Target, a type II toxin-antitoxin system RelE/ParE family toxin from Alphaproteobacteria: MATVVFTPAAEREVDDLHAWISQRAGERIADAFVERIVSYCLGFSTFPERGRKRDDLLPGLRTIGFERRVTIAFVIDGDLVSIEGVFYGGRDFERKTSVNE

Starting nanobody, numbered sequentially rather than by an antibody scheme: EVQLQASGGGFVQPGGSLRLSCAASGATSDDYVMGWFRQAPGKEREFVSAIRMDEGGTHYYADSVKGRFTISRDNSKNTVYLQMNSLRAEDTATYYCAWGENFLALLEEPYWGQGTQVTVSS

In silico complex, binder last:
Amino acid sequence: MATVVFTPAAEREVDDLHAWISQRAGERIADAFVERIVSYCLGFSTFPERGRKRDDLLPGLRTIGFERRVTIAFVIDGDLVSIEGVFYGGRDFERKTSVNE
Amino acid sequence: EVQLQASGGGFVQPGGSLRLSCAASGATSDDYVMGWFRQAPGKEREFVSAIRMDEGGTHYYADSVKGRFTISRDNSKNTVYLQMNSLRAEDTATYYCAWGENFLALLEEPYWGQGTQVTVSS
């Protein structure tokens, strides 16, 4: 069973999404939506080899969609699954998933 | 190219009820979200309620309407309904049906229907 962690960048992206939803639909709805995203990511601890391989963007990178408008970028490294990014909307996640951005 | 037809607005006294409906056409998927926003004079348009048209019918309510409004759907007609009970003067607004490919799209850039006026007054 793999350990799932969020990078600081991914945590910030989740916080930004929470704020965005909260402004539009209220904090209770934002809390629930973010909880679903986090729970979905934590589920990668079992069967982490999911989504689409994107070694073209970053060695070891995978992406998977959540409700079609959120893209989750993650890397599997042994027993570690690192959530590298959580991207919302039509933003170009390819530009955002480069290392050290 | 999603087109929305909303109806069911009107004039009602405080404590009364109204039911709005909105039918969608031109959707290319069976998995989408429909909902309602409202705009009172001099205020910004605000979220009211939404329902996912696929799977378990996940639904959402703004805190100001939770417990009083009920959203429902008829997938065979691509139609959503908003049952508005225990109406108050502050519910007076133009109500807009909205369509999005998912909940976030509904909040960001929905397809909008025509507004329908709801007026709650003595």

All structures and outcomes here were computed, and none was confirmed by experiment.

## Mutant 1

Given R52S, T58I and A105S, the nanobody was expected to surpass the starting design in binding. In CDR2, S52 gave up a salt bridge to target E67, while I58 gained contact with target R36. In CDR3, S105 added a hydrogen bond to target R69, and framework Y60 formed one to target R36. These gains apparently outweighed the losses, which included backbone hydrogen bonds from binder E101 and L104. This became the working design.

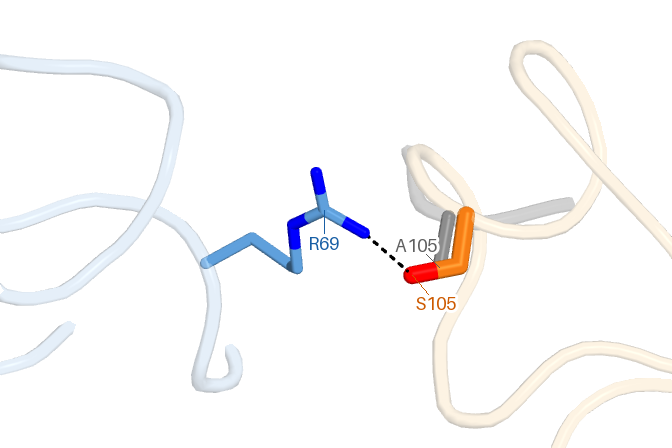
A105S beside target R69, with the old side chain gray, the new one orange and target residues blue. Throughout, dashed lines are the polar contacts of just the one model drawn; the text counts only contacts that most of the models share.

## Mutant 2

The predicted effect of I58L, S105T and E108A on binding was unfavorable. L58 only grazed target R36, and T105 lost the hydrogen bond to target R69. In CDR3, A108 still touched target W20 but, lacking a carboxylate, could not bond to target R69 or Y88. Any of these losses could have contributed.

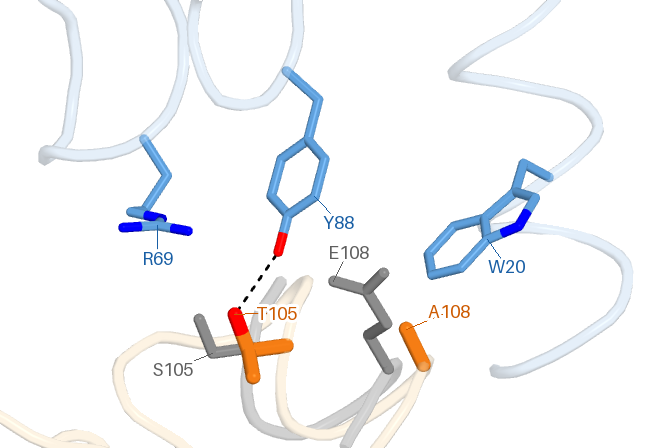
E108A and S105T near target W20, R69 and Y88.

## Mutant 3

The L104M, S105G and L107D mutant was predicted to bind far more weakly than the working design, and could not be placed reliably. In CDR3, L104 had rested against target I21, F33 and Y88, and L107 against target W20, R24 and A25. A charged aspartate probably suited that largely nonpolar surface poorly.

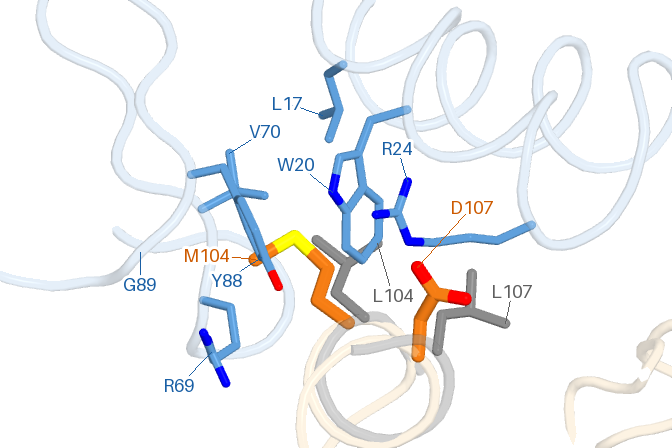
L104M and L107D overlaid on the earlier pose, near target L17, W20, R24 and Y88.

## Mutant 4

With I58E and L107Y applied, predicted binding was sharply reduced, and no dependable complex emerged. Glutamate might have paired with target R36, but there was no sign of a benefit. Tyrosine may have fitted poorly in leucine's place beside target W20.

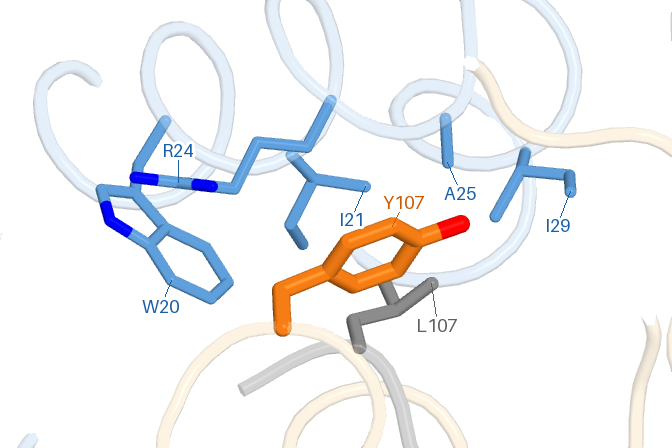
L107Y among target W20, I21, R24 and A25.

## Mutant 5

Given N102D, L104R and L107G, the mutant was expected to fall far short of the working design. Its pose was uncertain. R104 brought charge to a hydrophobic site and G107 removed a side chain altogether, which could have masked any effect of D102 near target R69.

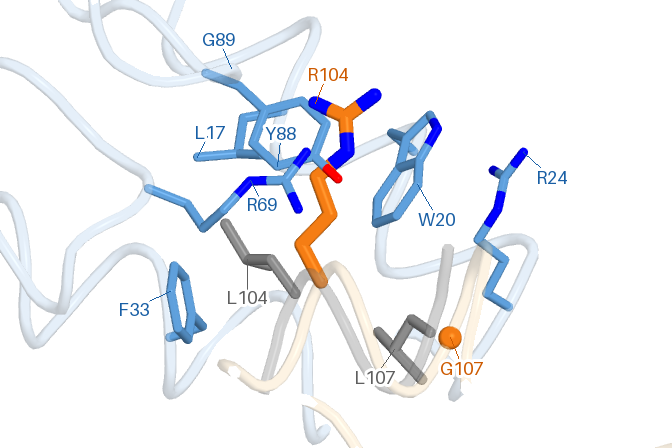
L104R and L107G overlaid on the earlier pose, near target W20, R24, F33 and Y88.

## Mutant 6

The computed effect of F103K and L104Y was strongly unfavorable, leaving the binding mode unresolved. CDR3 residue F103 had lain against target I29 and F33. Lysine likely replaced that ring poorly, and tyrosine may have crowded the neighboring leucine site.

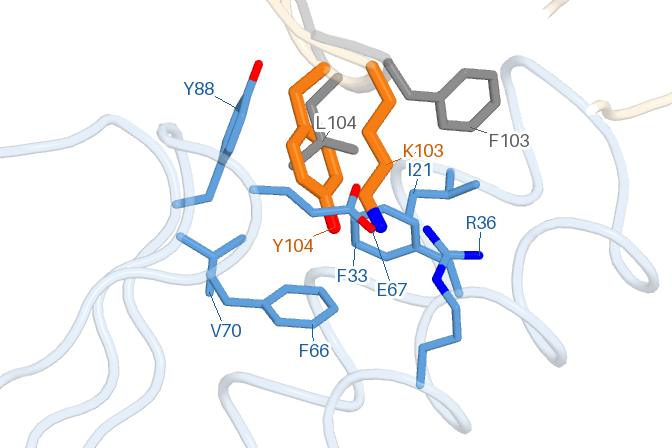
L104Y and F103K overlaid on the earlier pose, near target I21, F33, R36 and Y88.

## Mutant 7

The F103R and E108Q mutant was modelled as binding far more weakly, with no trustworthy pose. Position 103 again carried positive charge in place of a ring, while Q108 could not retain the salt bridge to target R69. Removing that charge in mutant 2 had cost less, which pointed toward F103R.

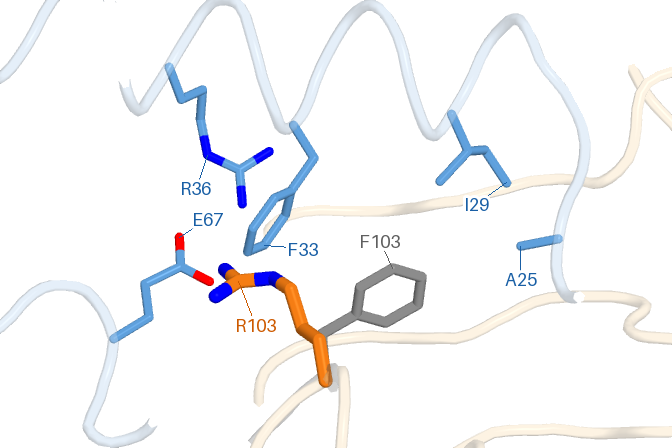
F103R overlaid on the earlier pose, near target I29, F33 and R36.

## Mutant 8

With L104I and E108D applied, predicted binding was roughly maintained. I104 kept leucine's contacts and also reached target W20 and R69. The shorter D108 lost target Y88 but retained W20 and the R69 salt bridge. Preserving each side chain's character seemed sufficient, though neither mutation was carried forward.

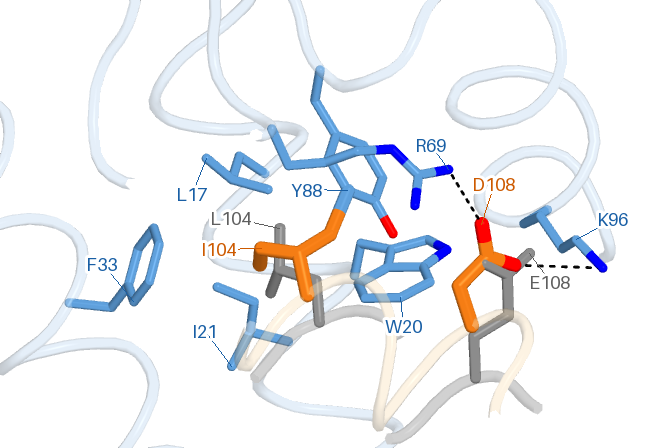
L104I and E108D near target W20, I21, F33, R69 and Y88.

## Mutant 9

Given V33T and S105E, the mutant was expected to outperform the working design. T33 in CDR1, like valine, made no lasting contact, and E105 traded the hydrogen bond for a glancing approach to target R69 and Y88. The salt bridge to target R69 shifted from binder E108 to E101, and binder D31 settled against target R68. Extra negative charge near these arginines may have helped, but the contacts gave no clear explanation. Both mutations were kept.

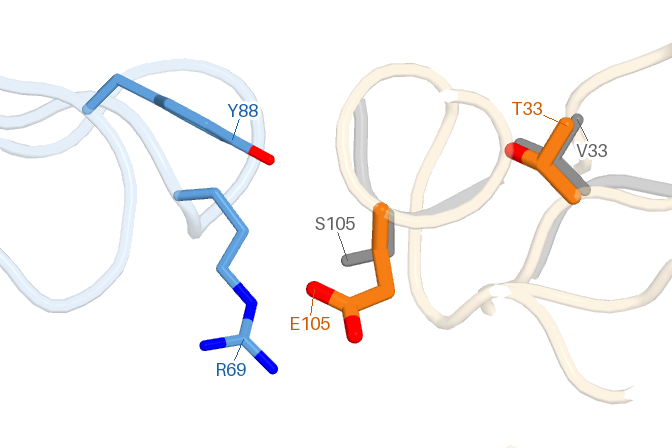
S105E and V33T, with target R69 and Y88.

## Mutant 10

The predicted effect of Y32Q and E101W was unfavorable. Y32 in CDR1 had only brushed target R68, whereas E101 in CDR3 had made a backbone hydrogen bond to it and a salt bridge to target R69. Neither replacement held a contact, and losing the acid was the likelier cost.

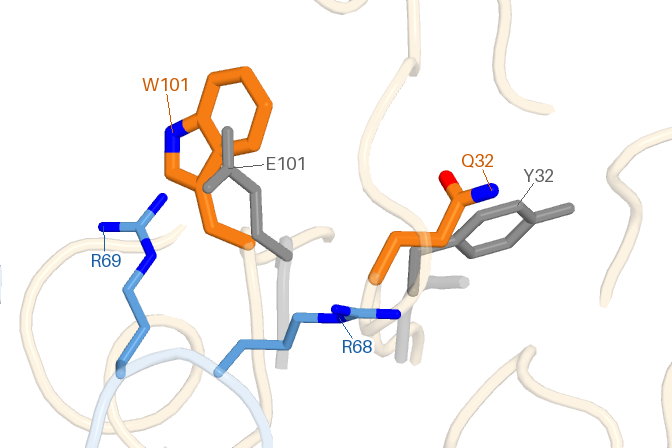
E101W and Y32Q near target R68 and R69.

## Mutant 11

The D31E and D54N mutant was predicted to bind about as well as the working design. E31 kept the salt bridge to target R68 without aspartate's other contacts, and position 54 in CDR2 stayed uninvolved. Binder E101 lost its bridge to target R69, suggesting that this particular pairing was dispensable. The working design was unchanged.

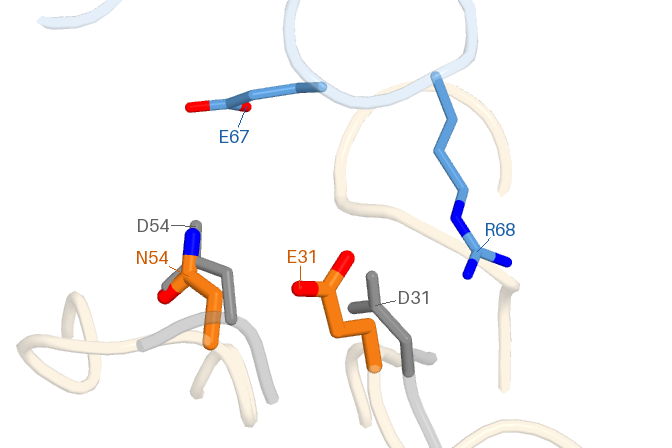
D31E and D54N near target E67 and R68.

## Mutant 12

With E101Q and L104I applied, computed binding was reduced. Neutral Q101 lost its bonds to target R68 and R69, while I104 kept target I21 and F33, gained W20 and R69, and lost Y88. Since isoleucine had been tolerated in mutant 8, the missing charge was the more plausible cause.

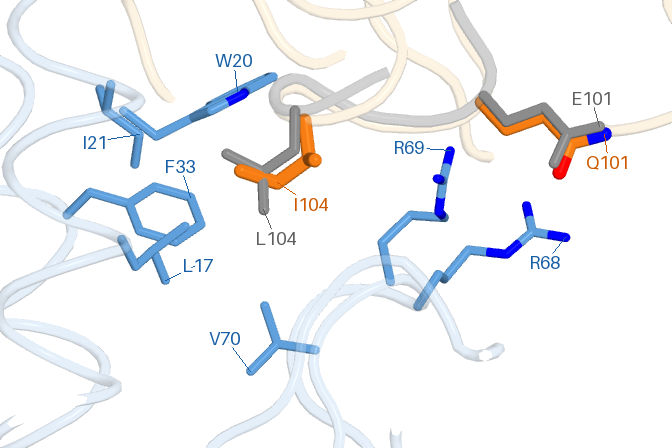
L104I and E101Q near target I21, F33, R68 and R69.

## Mutant 13

Given E101G, E105D and L107N, the mutant was expected to trail the working design by a wide margin, and it found no convincing pose. G101 removed an acid near the target's arginines, D105 shortened another, and N107 put a polar amide beside target W20. Their effects could not be separated.

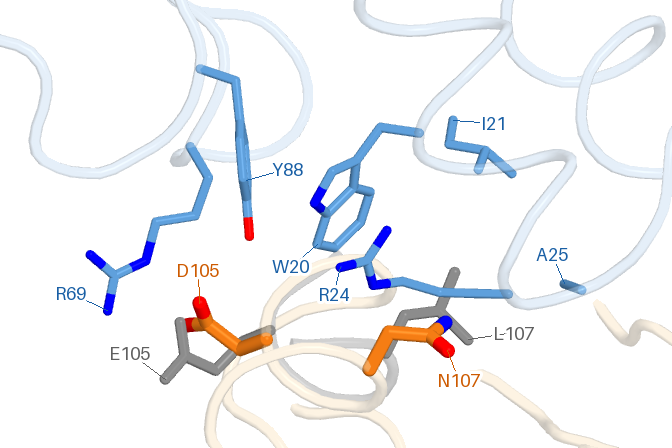
L107N and E105D overlaid on the earlier pose, near target W20, R24, R69 and Y88.

## Mutant 14

The predicted effect of G100A and N102D on binding was favorable. N102 had simply leaned against target R69, whereas D102 formed a salt bridge with it and also touched target R68. Binder E108 lost contact with target Y88. A100 made no steady contact, but may have stiffened CDR3. The new charge pair offered a plausible explanation, and both mutations entered the working design.

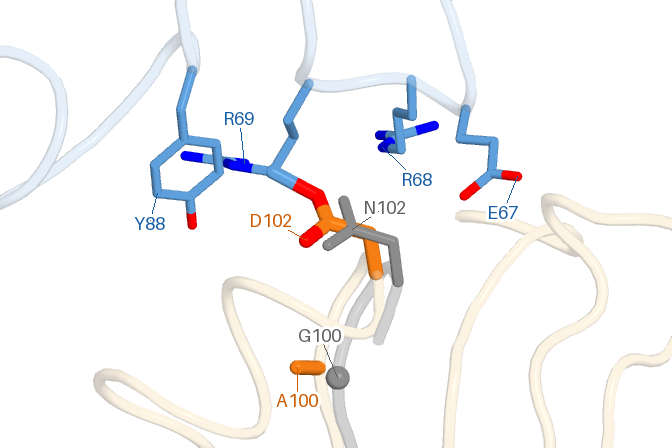
N102D and G100A near target E67, R68, R69 and Y88.

## Mutant 15

The D54E, I58L and L107W mutant was predicted to bind more weakly than the working design. E54 lost a faint contact with target R68, while L58 rested on target R36. W107 kept leucine's partners, but its bulk may have displaced neighbors: binder F103 lost target F33, and binder E108 lost target W20. The hydrogen bond from binder Y60 to target R36 also disappeared.

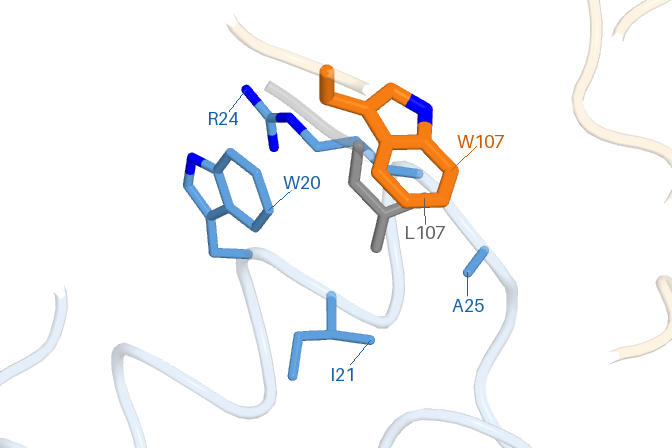
L107W among target W20, I21, R24 and A25.

## Mutant 16

With D54K, E105Q and E108F applied, modelled binding was reduced. In the working design, E105 by now formed salt bridges with target R69 and R91, and Q105 kept only uncharged contact with R69. F108 touched target W20 as glutamate had, and K54 made no stable contact. Removing three acids probably weakened attraction to this basic surface.

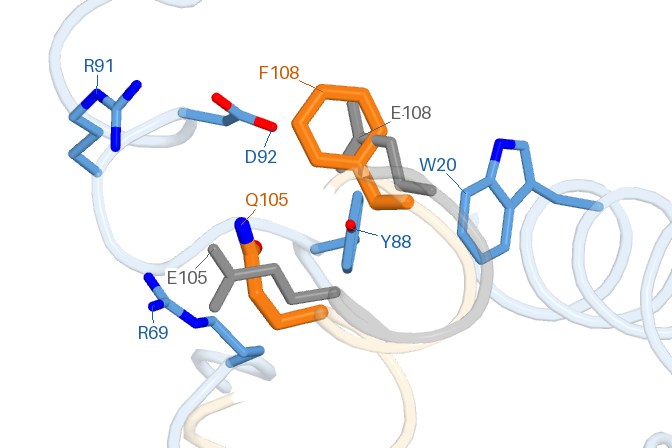
E108F and E105Q near target W20, R69, Y88 and R91.

## Mutant 17

Given D54P, L104Y and L107A, the mutant was expected to fall far below the working design, and its placement was unreliable. Y104 may have been too large for the site at target L17, I21 and F33, and A107 too small to cover target W20. Proline could also have distorted CDR2.

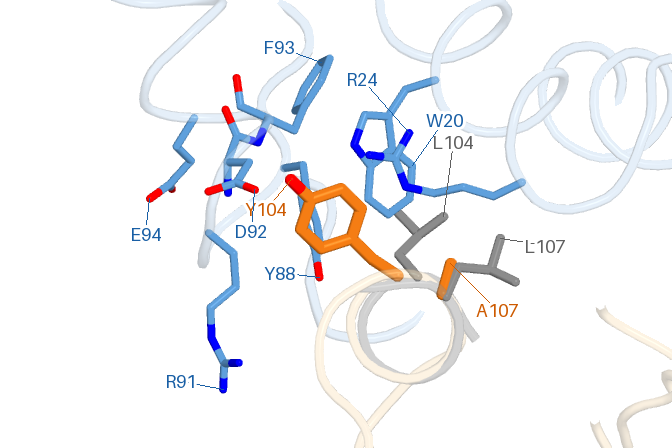
L104Y and L107A overlaid on the earlier pose, near target W20, R24 and Y88.

## Mutant 18

The computed effect of T33V, E55A and E109G was unfavorable. Binder positions 33 and 109 had no steady contacts before or after, and A55 removed a like-charge approach to target E67, which should have helped. The contacts did not explain this result.

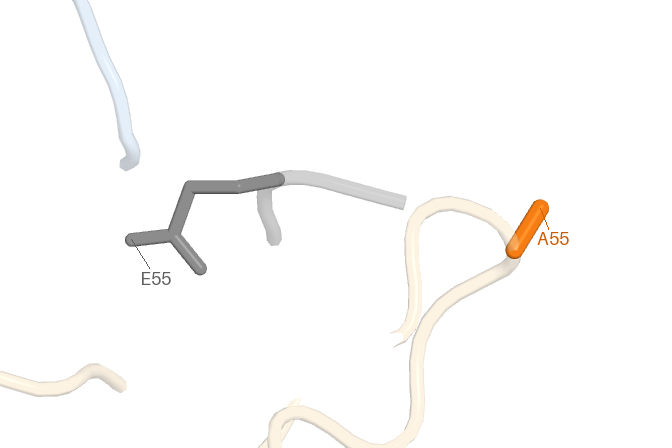
E55A, with the old binder overlaid on the new pose and no target residue close enough to draw.

## Mutant 19

The S29F, D102N and E109Y mutant was predicted to bind more weakly than the working design. Neither F29 in CDR1 nor Y109 in CDR3 engaged the target. N102 lost the salt bridge to target R69 and the contact with R68, supporting a role for aspartate without isolating it.

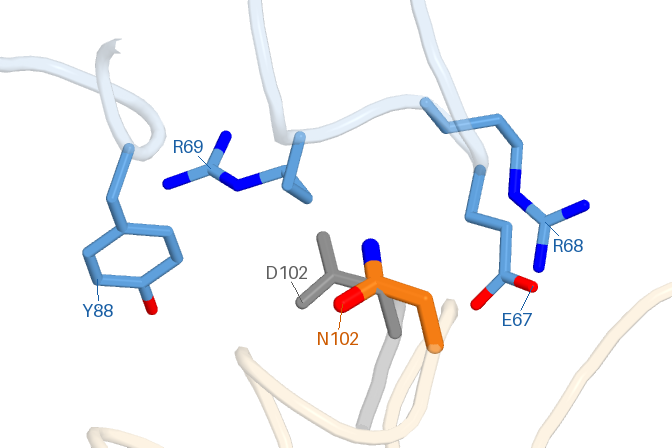
D102N near target E67, R68, R69 and Y88.

## Final design and target preferences

Mutant 14 was the best design, carrying V33T, R52S, T58I, G100A, N102D and A105E. It was predicted to bind far better than the start, with moderate confidence in the interface.

Final sequence: EVQLQASGGGFVQPGGSLRLSCAASGATSDDYTMGWFRQAPGKEREFVSAISMDEGGIHYYADSVKGRFTISRDNSKNTVYLQMNSLRAEDTATYYCAWAEDFLELLEEPYWGQGTQVTVSS

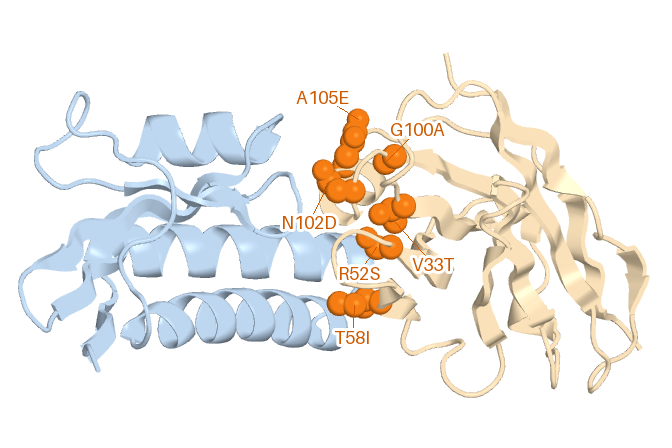
The final complex, with the target pale blue, the binder pale orange and side chains that differ from the start as orange spheres.

The predictions favored a hydrophobic CDR3 core against the target's helices: binder F103 on target I29 and F33, leucine or isoleucine at 104 against target I21 and F33, and L107 on target W20, R24 and A25. They also favored acids facing the target's basic loops, with binder E101 paired to R68, D102 to R69, and E105 to R69 and R91. Glutamate or aspartate served at binder position 108, beside target W20. Framework F47, Y60, Y61 and D63 contacted target A25, R28, I29 and R36, but were never varied.

The predictions argued against positive charge at binder position 103, arginine or tyrosine at 104, small, polar or bulky replacements at 107, and neutralizing the CDR3 acids. Because every mutant combined several mutations, these preferences remained inferences.